Side-chain requirements of a minibinder against a betaproteobacterial nucleotidyl transferase domain protein

The target was a polymerase nucleotidyl transferase domain-containing protein from Betaproteobacteria.

Target sequence: MPKARSRKDANLRSHIAYLAARLMAEDGVADYGAAKQKAARQAGVQDGKLLPDNHEIEAALREYQSLYQAEDQPAQLRRMREVAVRVMREFNEFRPALVGSVLTGTATRFSDVNLHLFTDDSKALTLFLLNRRYRYEEGARRMRRGDTHVEVPQVLLEVEGVPVTMTVLDRDDERLAGRSREVEAQRARLADVEALLGTTPAP

Starting minibinder sequence: MNLAERIAELARRGEAEEFPEEFERELASLPPEELLREFRGEFPIFVAYAEERGLDIKTFRFRLKFRLRQLFEKYRERRRR

A model of the two together, with the target as the first chain:
Amino acid sequence: MPKARSRKDANLRSHIAYLAARLMAEDGVADYGAAKQKAARQAGVQDGKLLPDNHEIEAALREYQSLYQAEDQPAQLRRMREVAVRVMREFNEFRPALVGSVLTGTATRFSDVNLHLFTDDSKALTLFLLNRRYRYEEGARRMRRGDTHVEVPQVLLEVEGVPVTMTVLDRDDERLAGRSREVEAQRARLADVEALLGTTPAP
Amino acid sequence: MNLAERIAELARRGEAEEFPEEFERELASLPPEELLREFRGEFPIFVAYAEERGLDIKTFRFRLKFRLRQLFEKYRERRRR
């Protein structure tokens, strides 16, 4: 690795990471890959070796939020986590797990509360939604399963103005952590999310 | 003027208190290909993401609704400054 050029390259990587973080926080760019690509174009960088990895962008996003959104982001995050707990309690029979930025603490005002549900009985979930008269939309997400891609169903809810996206997975997906490792890299059960909320001042 | 242009123009004025409900109904009525085409100008990264990832059209409409609400809030905040 070049020594003196490496410091200039590290500064450029940090700058791109900041631009990506700002895009996510201020403009609602949905994921690290999209933010990276747009930030690279804004910086005029085409060499992939000069691009930050996702950990560097996440660190930049946390720093951006602490510097520029310290008054609003923690309150938004807490509200989203409270919505997550309410929904997870309601859907407890479907083994809900919280994933994504609301769990990791980097949620922006553009973020969804992302849940995974684990059930082999999609009819039971549909009946549950209908019997409780939820207003929901049925969506889908393309996911890698083995060496193929499959469409996985999603349930889309709005709860107190917060978008909640529930990805419906099989119980085998829950057991086969290796195949759903990307999906399960960081996930929390209801008790874990309740613990996150209990670390802030309570009523 | 197409639906996306009408919505963006209204948002830029910064005068709307909330995202108008009639636009939600109009969004729900647009064919999928038109919806993506119309909003590429305003949300180029979101549309590109949806196309690349094969986002289901109902999921795209759901997410677009929240982005539009936030666009209105953004311009309201700008107008006050």
């Amino acid at each position: 690795m070049p020594k003196a050029r490496s410091r200039k390259d590290a500064n450029l990587r940090s700058h791109i990471a900041y631009l990506a973080a700002r895009l996510m926080a201020e403009d609602g760019v949905a994921d690290y890959g999209a933010a990276k690509q747009k930030a690279a174009r804004q910086a005029g960088v085409q060499d992939g070796k000069l691009l930050p990895d996702n950990h560097e962008i996440e660190a930049a996003l946390r720093e951006y939020q602490s510097l520029y959104q310290a008054e609003d982001q923690p309150a938004q995050l807490r509200r989203m986590r409270e919505v997550a707990v309410r929904v997870m309690r309601e859907f407890n029979e479907f083994r809900p797990a919280l994933v994504g930025s609301v769990l990791t603490g980097t949620a922006t005002r553009f973020s969804d509360v992302n849940l995974h549900l684990f059930t082999d009985d999609s009819k039971a979930l549909t009946l549950f939604l209908l019997n409780r008269r939820y207003r929901y939309e049925e969506g889908a997400r393309r996911m890698r399963r083995g060496d193929t891609h499959v469409e996985v169903p999603q349930v889309l809810l709005e709860v107190e103005g917060v978008p909640v996206t529930m990805t419906v997975l099989d119980r085998d997906d829950e057991r086969l952590a290796g195949r759903s490792r990307e999906v399960e890299a960081q996930r929390a059960r209801l008790a874990d999310v309740e613990a996150l909320l209990g670390t802030t001042p309570a009523p | 003027m197409n639906l996306a242009e009408r919505i963006a123009e209204l948002a830029r004025r910064g005068e709307a208190e909330e995202f108008p409900e009639e636009f939600e109904r109009e969004l729900a009525s647009l064919p999928p290909e038109e919806l993506l085409r119309e909003f590429r100008g305003e949300f180029p990264i979101f549309v590109a993401y949806a196309e690349e990832r094969g986002l289901d059209i109902k999921t795209f409409r759901f997410r677009l609704k929240f982005r539009l609400r936030q666009l209105f809030e953004k311009y309201r905040e700008r107008r006050r400054r």

All structures described here were predicted, and every effect on binding came from a calculation on the modelled interface, not from a measurement.

The binder mutation K74N was predicted to destabilize the complex severely. In the starting design, K74 lay in helix 5 and made no persistent contact with the target, yet with asparagine there the binder could not be placed reliably. The contacts did not explain the loss, and the starting sequence remained the working design.

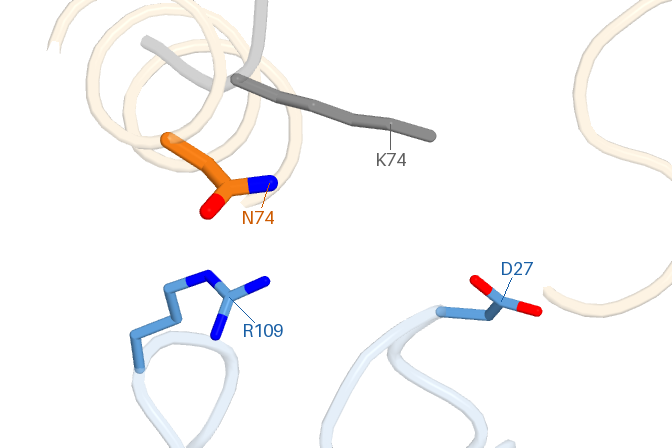
Binder mutation K74N is shown with the old side chain in gray, the new one in orange, and target residues D27 and R109 in blue. The close-ups each come from a single predicted structure, whose polar contacts are dashed; the discussion ignores those that don't recur across predictions.

With E73A, also in helix 5, predicted affinity increased. The glutamate had no lasting partner, and the alanine only grazed target R109. Elsewhere, binder R53 gained a backbone hydrogen bond with target R142, although it also came near the like-charged target R141, as binder E52 did with target D31. Binder K65 lost its salt bridge to target E158, and binder Q70 its hydrogen bond to the backbone of target R109. These mixed changes suggested a shift in how the binder sat, without identifying a single cause. E73A entered the working design.

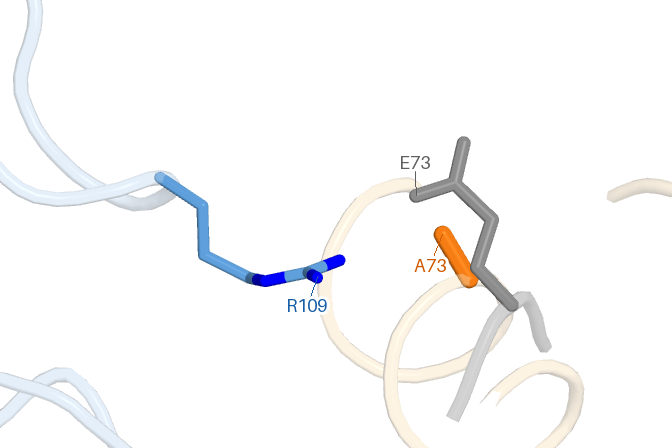
Binder mutation E73A is shown beside target R109.

D56S, in the loop before helix 5, raised predicted affinity greatly. Like the aspartate, the serine rested against target A140 and hydrogen-bonded to its backbone through both main chain and side chain; only the contact with target G139 disappeared. A plausible reading was that serine preserved the pairing with this target strand while removing a negative charge from the neighborhood of target E138. The mutation was carried forward.

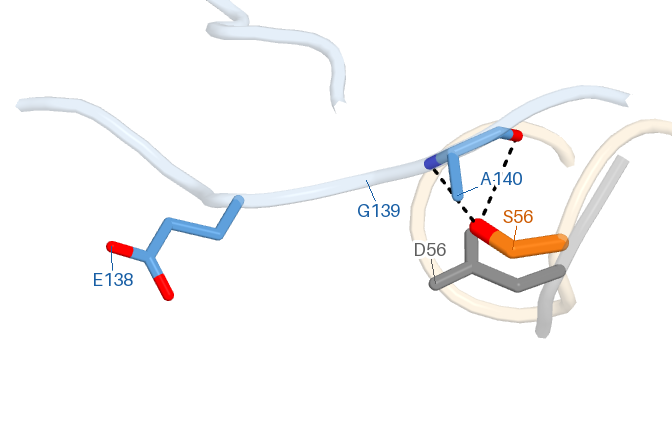
Binder mutation D56S is shown with target E138, G139 and A140.

The helix 5 mutation L71R left predicted affinity essentially unchanged. The leucine had brushed target F110, and the arginine made similarly faint contact with target E26 and F110. Other contacts were exchanged: binder F43 and I45 reached target D27, for example, while I45 left target V29 and binder Y49 left target A30. Position 71 appeared peripheral, and leucine was retained.

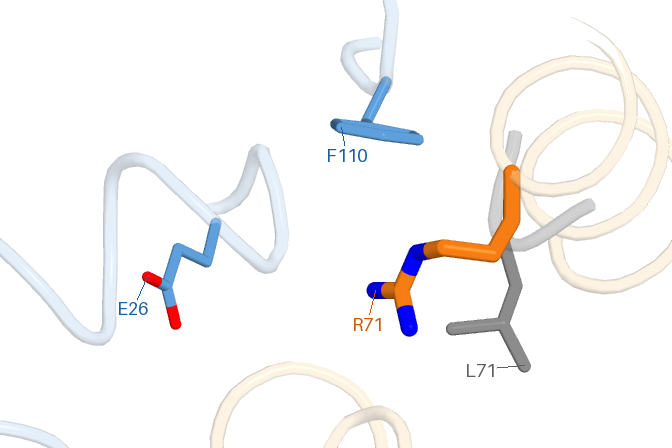
Binder mutation L71R is shown near target E26 and F110.

K74N, this time made on the design carrying E73A+D56S, sharply decreased predicted affinity. Here the lysine formed a salt bridge with target D27, hydrogen-bonded to the backbone of target E26 and lay against target R109. Asparagine kept the backbone bond and added a hydrogen bond to R109, but could not supply the salt bridge. Binder R78 paired with D27 instead, apparently without compensating, which suggested that a long, positive side chain mattered at position 74 itself. The lysine stayed.

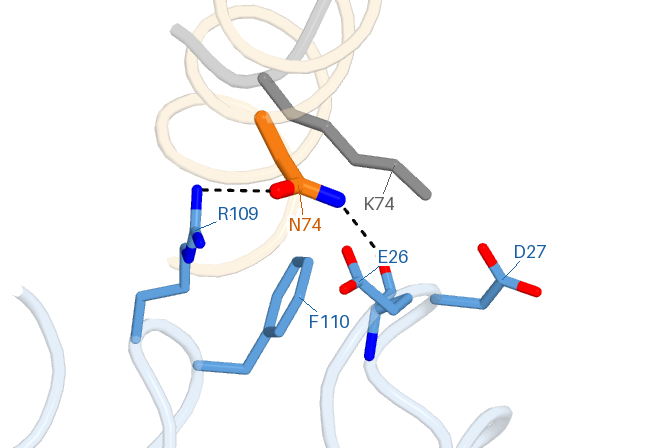
Binder mutation K74N is shown among target E26, D27, R109 and F110.

Reversing the charge with K74E was predicted to destabilize the complex strongly. Glutamate formed a salt bridge with target R109 and touched target F110, but gave up target E26 and D27. Binder E77 also lost its salt bridge to R109, and binder R67 its hydrogen bond to the backbone of target G28. The new carboxylate probably competed with E77 while being repelled by the target's acidic pair. The variant was set aside.

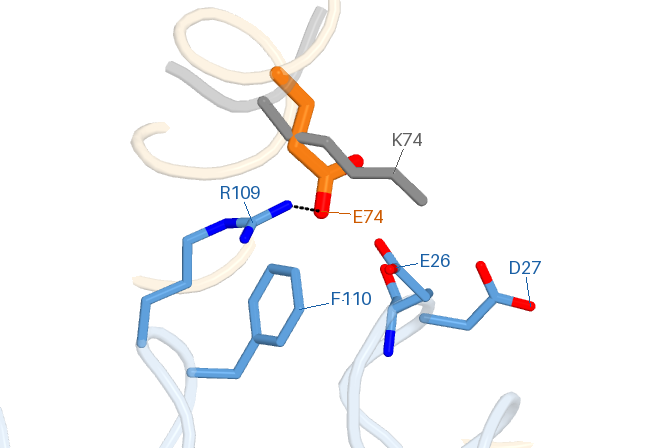
Binder mutation K74E is shown with target E26, D27, R109 and F110.

In the loop, S56I caused a large decrease in predicted affinity. Serine had hydrogen-bonded to the backbone of target A140, whereas the isoleucine variant had no dependable binding mode. Serine and aspartate can both bond to a backbone through their short side chains; isoleucine cannot, and its branching may also have hindered the loop. Serine was kept.

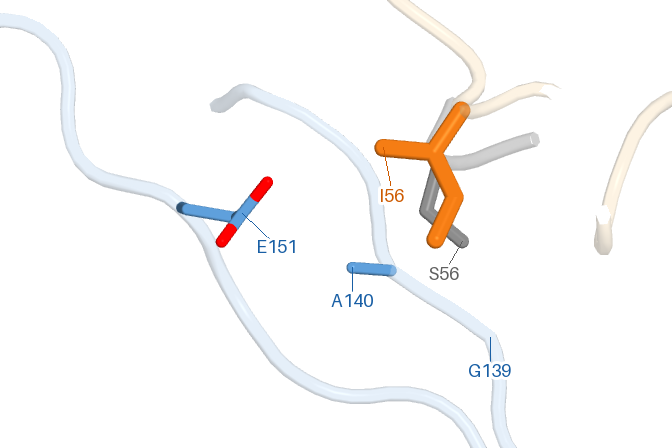
Binder mutation S56I is shown with target G139, A140 and E151.

For F66V, in helix 5, predicted affinity fell steeply. The phenylalanine had lain against target E158 and P163, and with valine the binder's placement became uncertain. The short, branched side chain presumably could not cover this strand surface, and it is also less suited to a helix. The working design was unchanged.

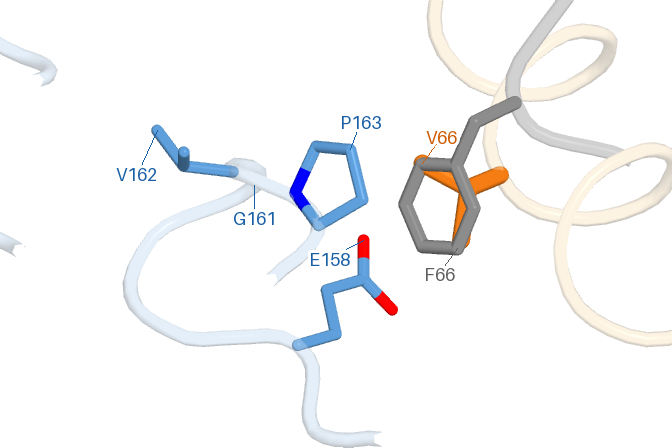
Binder mutation F66V is shown with target E158, G161, V162 and P163.

K58L, early in helix 5, was predicted to destabilize the complex markedly. Both side chains contacted target E138, and binder K65 even gained a salt bridge with target E137, so the contacts offered no clear explanation. Lysine may have complemented this acidic stretch through longer-range attraction, and it was retained.

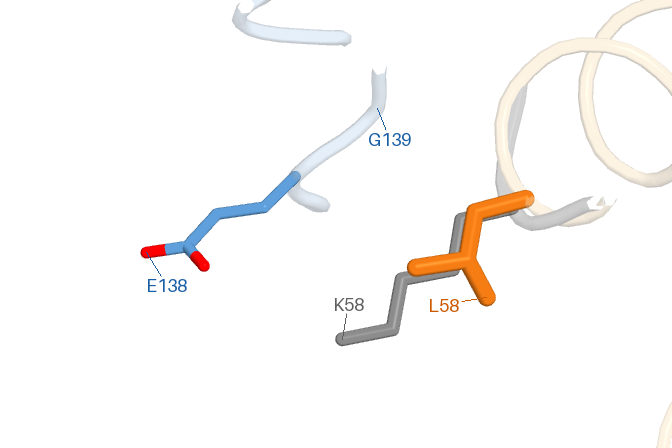
Binder mutation K58L is shown beside target E138 and G139.

F66M lowered predicted affinity by a wide margin. No reliable arrangement emerged to replace the one in which the ring met target E158 and P163. Since methionine is hydrophobic, longer than valine and comfortable in a helix, the two substitutions together pointed to a need for the broad, rigid aromatic face. Phenylalanine remained.

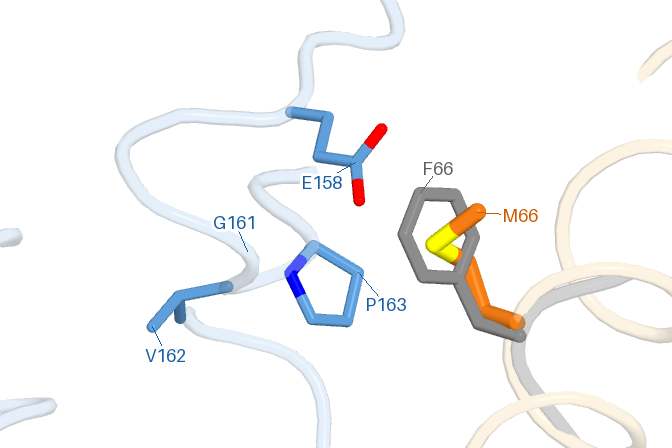
Binder mutation F66M is shown near target E158, G161, V162 and P163.

One helical turn away, F62E was predicted to destabilize the complex greatly. The ring had covered target L156, L157 and P163, and the glutamate variant could not be positioned with confidence. Burying a carboxylate against this nonpolar patch would probably cost hydration while returning little packing. The mutation was not adopted.

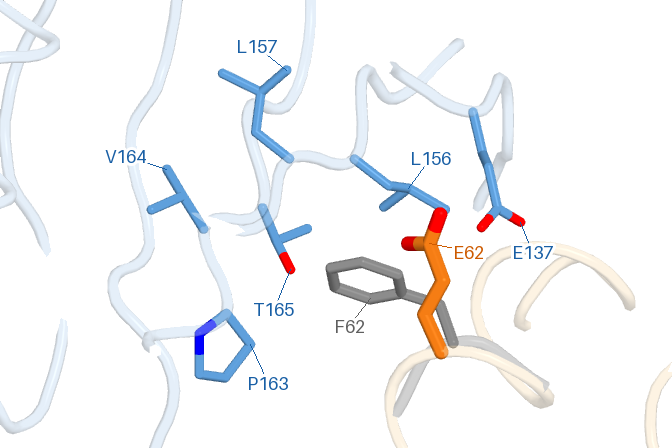
Binder mutation F62E is overlaid on the earlier design's pose, with target E137, L156, L157, P163, V164 and T165.

E77L, toward the end of helix 5, brought a large drop in predicted affinity. The glutamate's salt bridge with target R109 gave way to a glancing leucine contact, and binder K74 no longer lay against that arginine. E77 may therefore have both paired with R109 and held it within reach of K74. The glutamate was preserved.

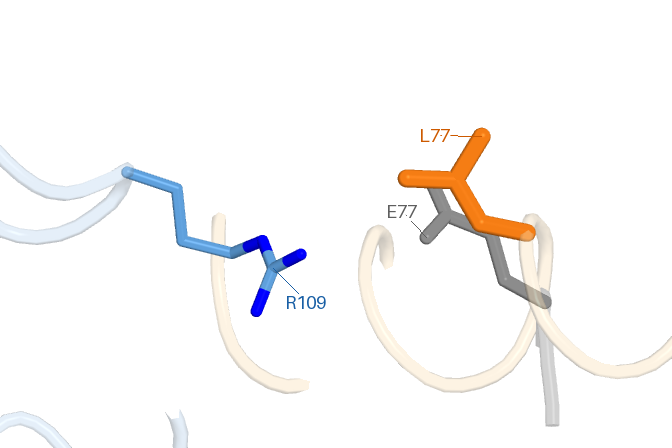
Binder mutation E77L is shown beside target R109.

With F62R, predicted affinity decreased drastically. In place of the phenylalanine's fit against target L156, L157 and P163, there was no well-defined complex. Because both charges had fared badly at this position, the likely cause was loss of hydrophobic packing, whatever the sign of the charge. The working design kept F62.

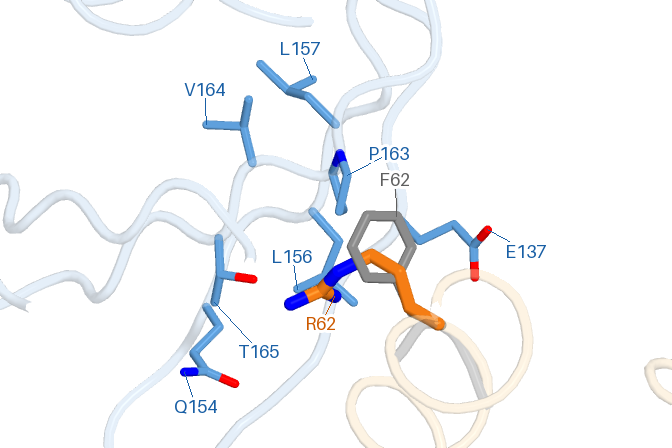
Binder mutation F62R is overlaid on the earlier design's pose, with target E137, Q154, L156, L157, P163, V164 and T165.

The helix 5 pair R67Y+Q70A was predicted to stabilize the complex. Tyrosine maintained the arginine's contacts with target G28 and F110, while the hydrogen bond moved from the backbone of target G28 to that of D27. Alanine lost the glutamine's hydrogen bond to target R109 but still sat against R109 and F110. An aromatic ring beside a small residue may have fitted this loop with fewer flexible polar groups to immobilize, although neither mutation was tested alone. Both joined the working design.

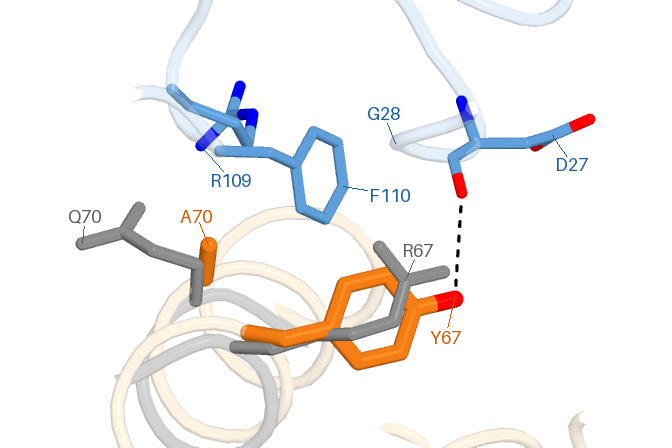
Binder mutations R67Y+Q70A are shown with target D27, G28, R109 and F110.

A70N+K74I reduced predicted affinity substantially. Asparagine hydrogen-bonded to the backbone of target R109 and touched target F110. Isoleucine contacted both residues but lost the lysine's links to target E26 and D27. Binder E77 was no longer near the like-charged target D72, evidently to insufficient benefit. The result agreed with the other replacements of K74, but the share due to A70N could not be separated, and neither mutation was kept.

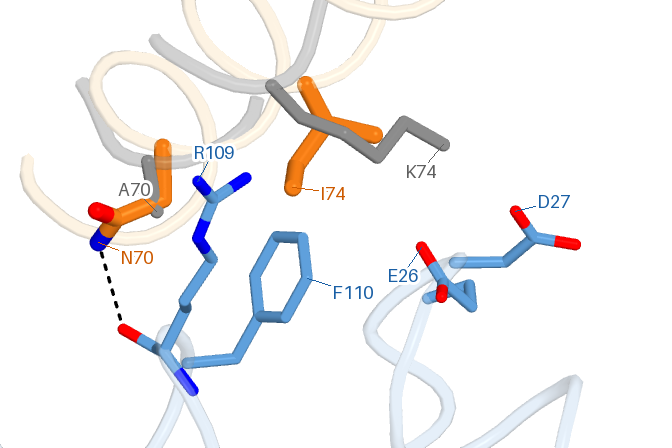
Binder mutations A70N+K74I are shown with target E26, D27, R109 and F110.

The best design overall carried D56S+R67Y+Q70A+E73A. Its modelled interface was confident, and its predicted affinity was far above that of the start.

Final sequence: MNLAERIAELARRGEAEEFPEEFERELASLPPEELLREFRGEFPIFVAYAEERGLSIKTFRFRLKFYLRALFAKYRERRRR

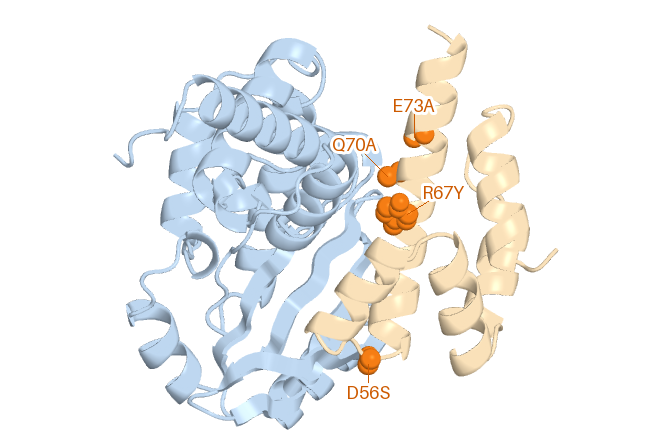
The whole final complex is shown with the target in pale blue, the binder in pale orange, and side chains that differ from the start as orange spheres.

Taken together, the predictions favored a binder whose helix 5 laid aromatic rings on the target's strands: F62 on target L156, L157 and P163, and F66 on target E158 and P163. They favored a small, neutral, hydrogen-bonding residue at binder position 56, beside the backbone of target A140. Around target R109 and F110, the preferred binder residues were Y67 and A70 as a pair, with alanine in place of glutamate at 73. Charge preferences were local, with lysine at 74 for target E26 and D27, glutamate at 77 for target R109, and lysine at 58 near target E138. Binder I45 and Y49 added packing, and binder R53, R63, R69 and R78 formed salt bridges with target D31, D112, E158 and E26, respectively, but these positions were not varied. The predictions disfavored a charge at 62, valine or methionine at 66, a bulky hydrophobe at 56, leucine at 58 or 77, and every tested loss of the positive charge at 74.